The target is an N-acetyltransferase from Muribaculaceae.

Target sequence: MIIQEQKWANHTRILIVDEYASVQLEIFDKPQFGSLNITAFIYNLWTDPDHRRKGYAKRMLAAAEREAASHGQSSVFLDWNLKDTPQAIREWYMRNGYAEVGFNSTGDYSRLKKELNTTKR

Starting nanobody, numbered sequentially along its chain: QVQLVESVGGLVQPGDSLRLSCAASGPYISHYSMAWFRQVPGKEREFVSHIIRDGSTLYADSVEGRFTISRDSAKRTVYLQMNTLAPEDTAAYYCAAALLNYLSSNIERFVNSWGQGTLVTVSS

Modelled complex:
Amino acid sequence: MIIQEQKWANHTRILIVDEYASVQLEIFDKPQFGSLNITAFIYNLWTDPDHRRKGYAKRMLAAAEREAASHGQSSVFLDWNLKDTPQAIREWYMRNGYAEVGFNSTGDYSRLKKELNTTKR
Amino acid sequence: QVQLVESVGGLVQPGDSLRLSCAASGPYISHYSMAWFRQVPGKEREFVSHIIRDGSTLYADSVEGRFTISRDSAKRTVYLQMNTLAPEDTAAYYCAAALLNYLSSNIERFVNSWGQGTLVTVSS
């Protein structure tokens, strides 16, 4: 598993990559998306289609959460596509501690939040 | 680090073809989607084409039907085949890599690594 940090003007991007999966974490210097005060956002969670259901996605998600916690974040957010993604994926996120907190600006994505355990850092 | 190196561009005539290549290096480069951008001096960089891991492609309207993005089987080199070139295609062409696995003409905000750019000149 390779973890790469990239510094940008207003945010830090953390790339997490291994042989069959990847995920990206953004940590913003200033809160985003108004009332939700988002400073940590997980996106582009991906698993090789030929290696699904082998725990790679869960490991990537956990790695992004640990990186967010190590950067002082108390929660993480992500968007889940309502139209093109099986309902079982929503249930999977719920089993991993995520709760729905709204929708993106177009309403096509459900916005999920997880509270982080910071004691591991 | 993912690093990207474009081939040498060129000076060509209207109607000519040119093929650009971009050599990509770094760990797990096959997980990255690849794109081409171009920039005319004094203008904003514009999206040209995007290819994702499954081989799906997207093109800007101005190049669709004339340009083809492709990638080798090892996913270490991406190509831009440019056919029926016109003076308005004159620009610096940039290869880009993003850890993104869906097609987007707005990929620029997600780009993790840029090539240095290569100049293509189509004489008028």
């Amino acid at each position: 598993m390779i973890i790469q940090e990239q510094k940008w003007a207003n945010h830090t991007r953390i790339l997490i990559v291994d042989e069959y999966a990847s995920v990206q974490l953004e940590i913003f210097d200033k809160p985003q998306f108004g009332s939700l005060n988002i400073t940590a956002f997980i996106y582009n969670l991906w698993t090789d289609p030929d290696h699904r259901r082998k725990g790679y996605a869960k490991r990537m998600l956990a790695a992004a959460e640990r990186e967010a916690a190590s950067h002082g974040q108390s929660s993480v957010f992500l968007d889940w596509n309502l139209k093109d993604t099986p309902q079982a994926i929503r249930e999977w996120y719920m089993r991993n501690g995520y709760a729905e907190v709204g929708f993106n600006s177009t309403g096509d994505y459900s916005r999920l939040k997880k509270e982080l355990n910071t004691t591991k850092r | 680090q993912v690093q990207l190196v474009e081939s040498v561009g060129g000076l060509v005539q209207p109607g000519d073809s040119l093929r650009l290549s971009c050599a990509a290096s770094g760990p797990y480069i096959s997980h990255y989607s690849m794109a081409w951008f171009r920039q005319v001096p004094g203008k904003e960089r514009e999206f040209v084409s995007h290819i994702i891991r499954d081989g799906s492609t997207l093109y800007a309207d101005s190049v669709e039907g004339r340009f083809t993005i492709s990638r080798d089987s090892a996913k270490r080199t991406v190509y831009l085949q440019m056919n029926t070139l016109a003076p308005e295609d004159t620009a610096a062409y940039y290869c880009a890599a993003a850890l993104l696995n869906y097609l987007s003409s707005n990929i620029e905000r997600f780009v993790n690594s840029w090539g240095q750019g290569t100049l293509v000149t189509v004489s008028s």

All structures here are computed, and every effect on binding is a prediction that no experiment has checked.

Problem: The binder's Asn112, in CDR3, hydrogen-bonds to target Gln6 through both backbone and side chain and rests against target Leu15. What does Asn112Asp do?

Solution: The variant is predicted to bind far worse, with no reliable placement on the target, and is dropped. Aspartate has nearly the same shape, so the likely cause is its charge or the loss of the amide's hydrogen-bond donor.

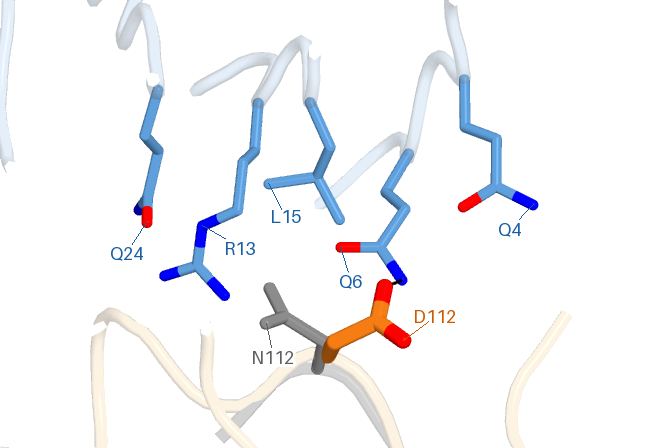
Asn112Asp, with the old side chain gray, the new one orange, and target Gln4, Gln6, Arg13, Leu15 and Gln24 blue. Each close-up shows one of several predicted models, with close polar atoms joined by dashes; a bond that most other predictions lack is treated as absent in the text.

Problem: In CDR1, the binder's Tyr28 lies against target Ile2, Val17, Asp18 and Glu19. How does Tyr28Arg fare?

Solution: The modelled interface deteriorates sharply, leaving the binding position uncertain. Despite the nearby acids, this patch seems to prefer an aromatic ring to a positive charge.

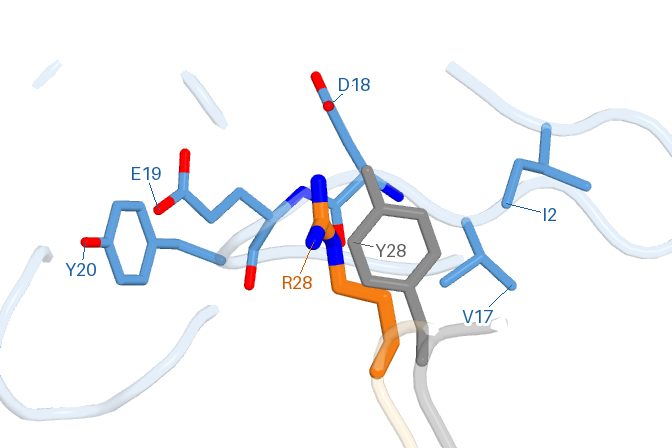
Tyr28Arg beside target Ile2, Val17, Asp18, Glu19 and Tyr20.

Problem: The binder's Arg53 (CDR2) and Asn101 (CDR3) both touch target Trp46, and Arg53 forms a salt bridge with target Asp48. What follows from Arg53Pro/Asn101Gln?

Solution: This variant is predicted to bind better and becomes the working design. Pro53 makes no lasting contact, while Gln101 stays against target Trp46 and hydrogen-bonds to target Ser22. Binder Leu99 gains a backbone hydrogen bond to target Gln24, and binder Arg109 pairs with target Glu26, though it also nears the target's like-charged Arg13. The new bonds may outweigh the lost salt bridge, but neither substitution can be credited alone.

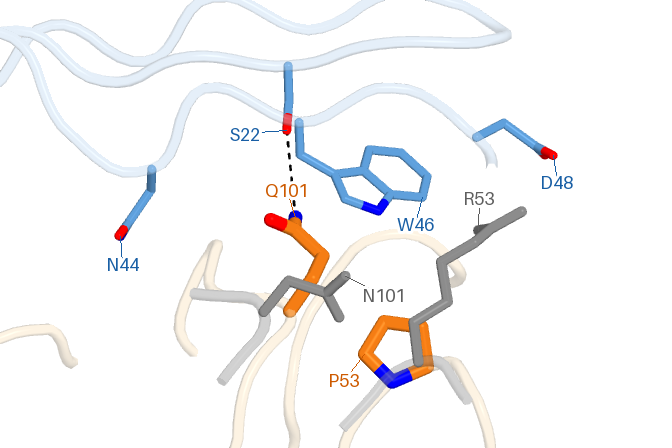
Arg53Pro/Asn101Gln with target Ser22, Asn44, Trp46 and Asp48.

Problem: Binder Tyr28 still covers target Ile2, Val17, Asp18 and Glu19. What does Tyr28Arg do in this background?

Solution: Predicted binding is worse, so tyrosine stays. Arginine keeps the other contacts but loses target Ile2, suggesting that the ring spans the patch better.

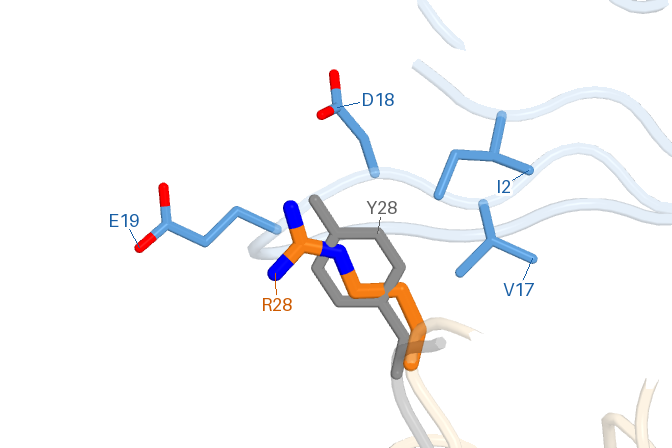
Tyr28Arg with target Ile2, Val17, Asp18 and Glu19.

Problem: Ser30, in the binder's CDR1, has no consistent partner on the target. Does Ser30Arg change anything?

Solution: The modelled interface improves, and the substitution is kept. Arg30 hydrogen-bonds to the backbone of target Glu19, and binder His31 now also packs against that residue. The longer side chain probably bridges a gap that serine cannot.

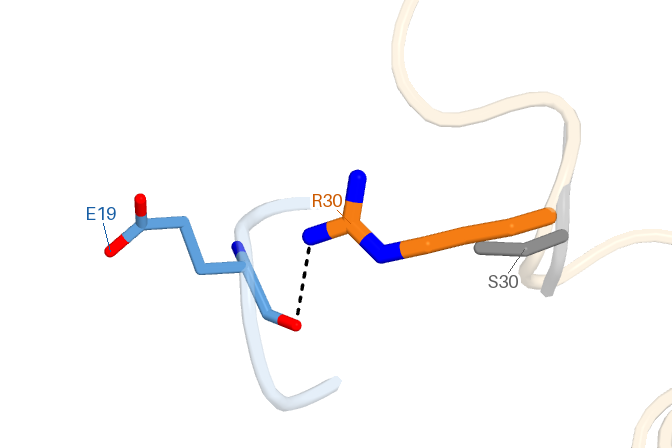
Ser30Arg beside target Glu19.

Problem: In CDR3, binder Leu99 nestles among target Leu15, Val17, Ser22 and Gln24, its backbone bonding to Gln24, while binder Phe110 meets target Tyr43. What comes of Leu99Arg/Phe110Ile?

Solution: The pair is predicted to bind far worse, and no dependable complex emerges. Burying a charge against nonpolar strand residues is a plausible cause, although losing the aromatic ring may also matter.

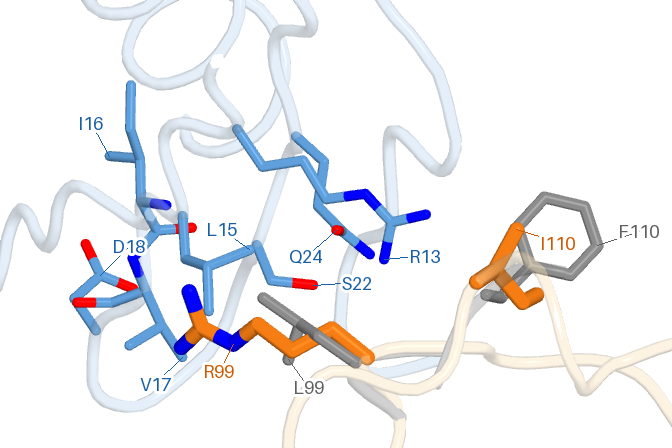
Leu99Arg/Phe110Ile laid onto the working design's pose, near target Arg13, Leu15, Val17, Ser22 and Gln24.

Problem: This round makes the substitution Tyr28Lys, replacing the binder ring that contacts target Ile2, Val17, Asp18 and Glu19. How does lysine do?

Solution: The modelled interface deteriorates greatly, and the binder cannot be placed with confidence. Like arginine, lysine presumably lacks the broad packing surface of the ring.

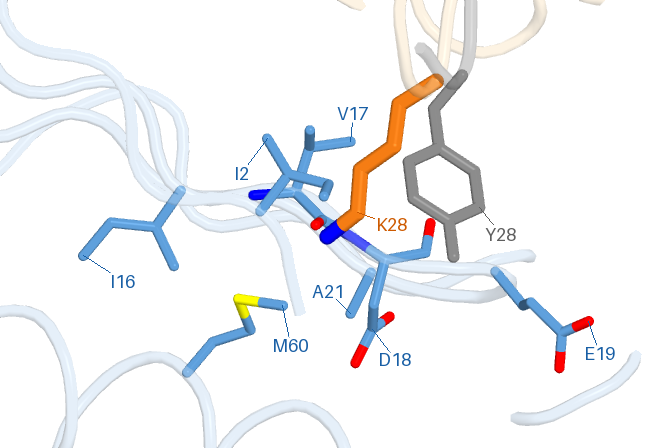
Tyr28Lys laid onto the working design's pose, near target Ile2, Val17, Asp18 and Glu19.

Problem: The binder's Pro27, in CDR1, leans on target Ile2. What is the effect of Pro27Ser?

Solution: Predicted binding is about the same, and the working design keeps proline. Serine only grazes target Ile2, so this contact appears to contribute little.

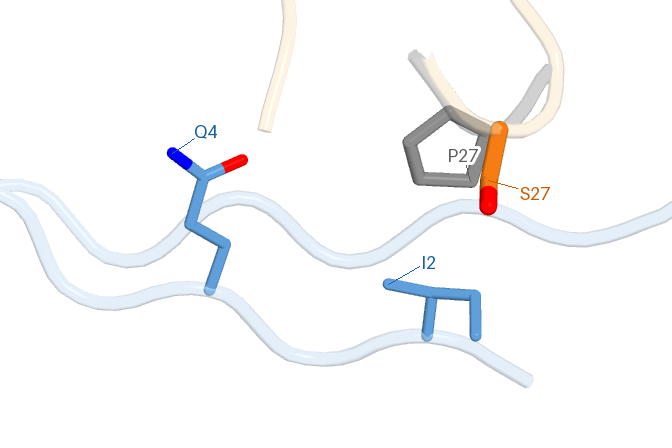
Pro27Ser with target Ile2 and Gln4.

Problem: Binder Arg30 hydrogen-bonds to the backbone of target Glu19. How does Arg30Lys compare?

Solution: The modelled interface holds roughly level, and arginine stays. Lysine forms a salt bridge with target Glu19 instead, apparently an even trade.

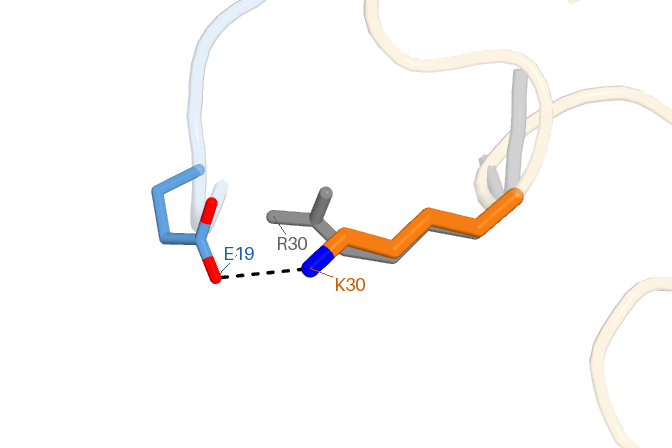
Arg30Lys beside target Glu19.

Problem: Binder Asn112 now hydrogen-bonds to target Gln6 and Gln24, alongside its backbone bond to Gln6 and its packing against target Leu15. What happens with Asn112Val?

Solution: The variant is predicted to bind worse and is set aside. Valine keeps the backbone bond and touches target Gln6 and Leu15, but its side chain cannot hydrogen-bond. Binder Leu99 also loses hold of target Gln24. A new bond from binder Arg109 to target Tyr43 seems too little to offset these losses.

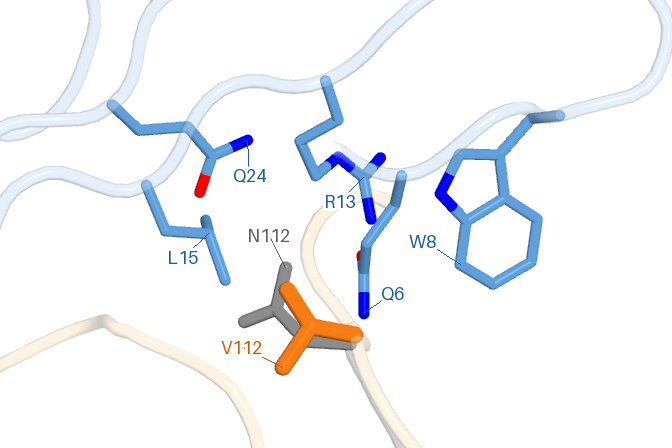
Asn112Val among target Gln6, Trp8, Arg13, Leu15 and Gln24.

Problem: Binder Arg30 bonds to the backbone of target Glu19, and binder Asn112 engages target Gln6, Leu15 and Gln24. Where does Arg30Tyr/Asn112Ala lead?

Solution: Predicted binding is far worse, with no trustworthy pose to inspect. Losing the amide at binder position 112 would fit earlier rounds, but the two effects cannot be separated.

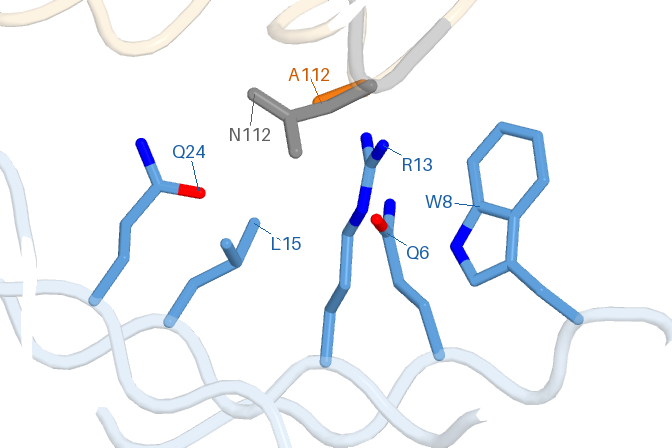
Asn112Ala laid onto the working design's pose, near target Gln6, Trp8, Arg13, Leu15 and Gln24.

Problem: His31, in the binder's CDR1, touches target Val17, Glu19 and Trp46 and hydrogen-bonds to the backbone of target Asp18 and Glu19. What does His31Val bring?

Solution: The modelled interface improves, and valine joins the working design. It retains only the contact with target Trp46, while binder Tyr32 settles against target Val17. A smaller residue may let the loop seat better, but the contacts alone do not explain the gain.

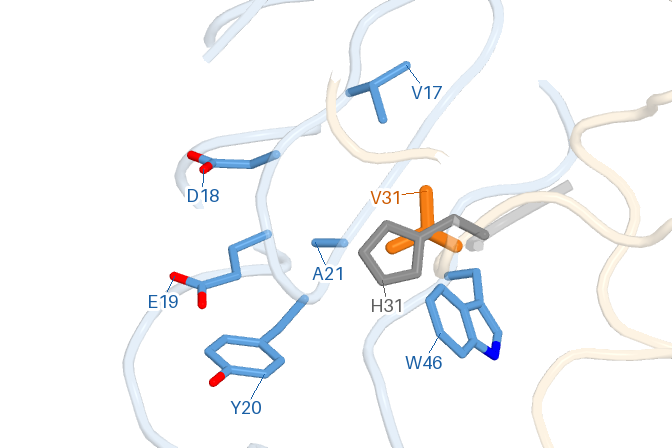
His31Val with target Val17, Asp18, Glu19 and Trp46.

Problem: In CDR3, binder Arg109 bonds through its backbone to target Arg13, while binder Asn112 contacts target Gln6, Leu15 and Gln24. How does Arg109Ile/Asn112Gln turn out?

Solution: It is predicted to bind far worse and finds no convincing position on the target. Glutamine may be too long for the asparagine site, though isoleucine could share the blame.

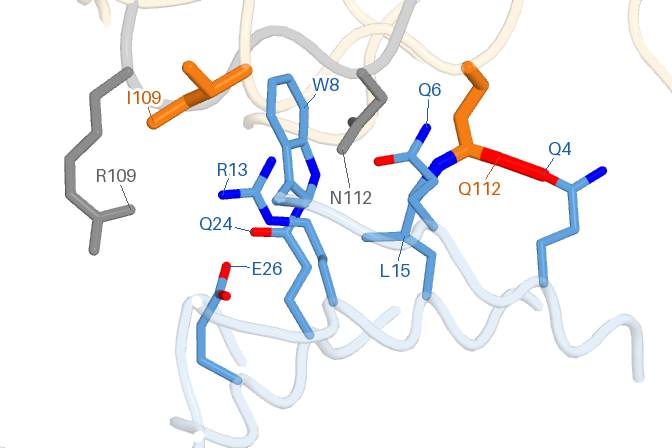
Arg109Ile/Asn112Gln with target Gln6, Arg13, Leu15, Gln24 and Glu26.

Problem: Also in CDR3, binder Leu100 just brushes target Asn44, and binder Phe110 rests on target Tyr43. What results from Leu100Val/Phe110Tyr?

Solution: Predicted binding hardly moves, and the pair is not adopted. Both new residues make the same contacts as the old, probably because each preserves the side chain's general character.

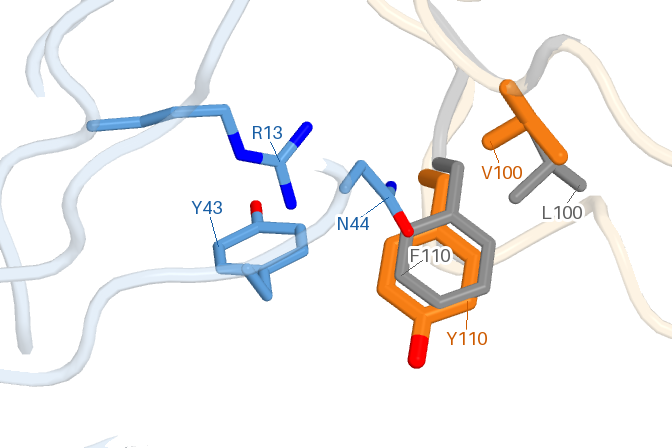
Leu100Val/Phe110Tyr with target Arg13, Tyr43 and Asn44.

Problem: With Arg30 and Val31 now in its loop, binder Tyr28 still touches target Ile2, Val17, Asp18 and Glu19. What does Tyr28Arg do here?

Solution: The modelled interface deteriorates severely, and no pose is well supported. The altered loop appears to depend on the ring as well.

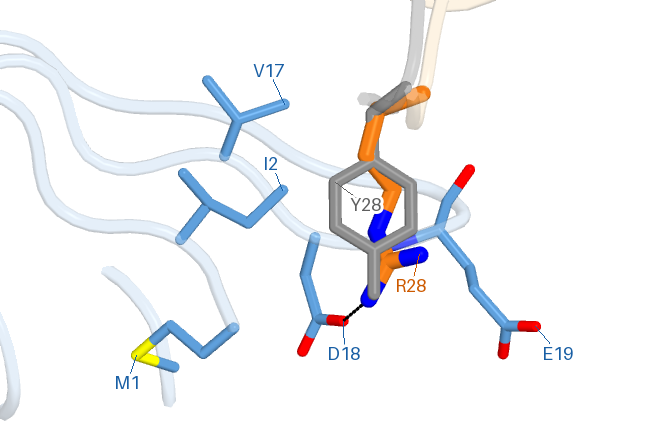
Tyr28Arg near target Met1, Ile2, Val17, Asp18 and Glu19.

Problem: Binder Leu99 packs against target Leu15, Val17, Ser22 and Gln24, with backbone bonds to target Gln24 and Asn44. How does Leu99Val fare?

Solution: The variant is predicted to bind far worse. Of those contacts, only the backbone bond to target Gln24 survives, although binder Tyr28 gains a bond to the backbone of target Met1. Valine is hydrophobic too, but probably too short to fill the site.

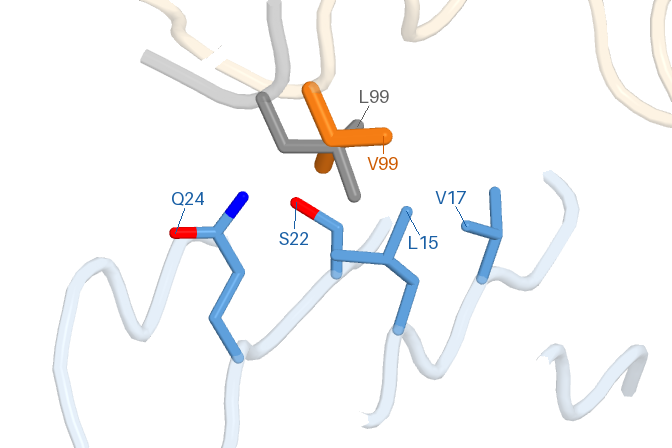
Leu99Val with target Leu15, Val17, Ser22 and Gln24.

Problem: Binder Asn112 touches target Leu15 and bonds to target Gln6 by its backbone and to target Gln24 by its side chain. What does Asn112Asp do to the current working design?

Solution: A large deterioration of the modelled interface follows. Aspartate touches target Leu15 and hydrogen-bonds to target Gln6, but both of asparagine's bonds are gone. Binder Leu99 loses its packing on target Gln24 and its bond to target Asn44, while binder Tyr28 gains a bond to the backbone of target Met1. Replacing the amide with a charge seems to unsettle the surrounding network.

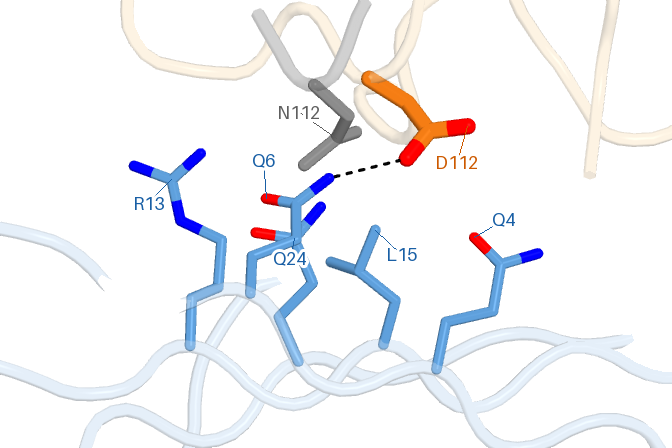
Asn112Asp among target Gln4, Gln6, Arg13, Leu15 and Gln24.

The best design overall carries Ser30Arg/His31Val/Arg53Pro/Asn101Gln. It is predicted to bind far better than the starting nanobody, and its interface is modelled with confidence.

Final sequence: QVQLVESVGGLVQPGDSLRLSCAASGPYIRVYSMAWFRQVPGKEREFVSHIIPDGSTLYADSVEGRFTISRDSAKRTVYLQMNTLAPEDTAAYYCAAALLQYLSSNIERFVNSWGQGTLVTVSS

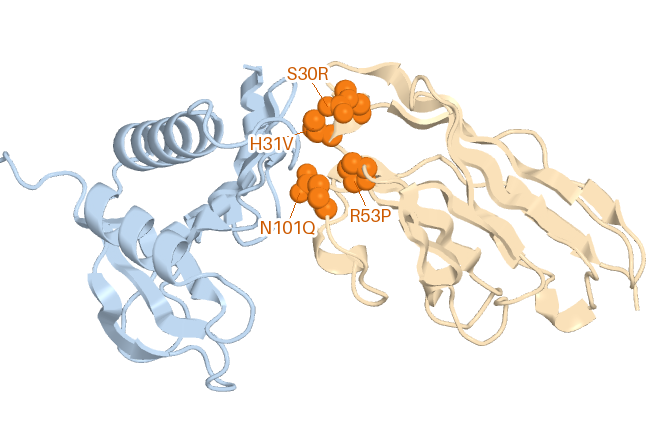
The final complex, with the target pale blue, the binder pale orange and the side chains that differ from the start as orange spheres.

The predictions favor a binder anchored at three positions. Tyr28 spreads an aromatic ring over target Ile2 and Val17 through Glu19. Leu99 supplies a hydrophobic side chain long enough to reach target Leu15 and Val17. Asn112 offers a short, neutral amide beside target Gln6 and Gln24.

Around these anchors, the models favor a long, positive residue at binder position 30, where the final arginine reaches target Glu19, Tyr20 and Asp48, and a compact valine at position 31 against target Trp46. Binder Gln101, bonded to target Ser22, is supported only in combination with Pro53. The backbones of binder Arg109 and Val111 hold target Arg13, and either phenylalanine or tyrosine at position 110 can meet target Tyr43. Binder positions 27 and 100 appear to tolerate modest change.

The predictions argue against a flexible positive side chain at binder position 28, a shorter or possibly a charged one at 99, and an acidic or nonpolar replacement for the amide at 112.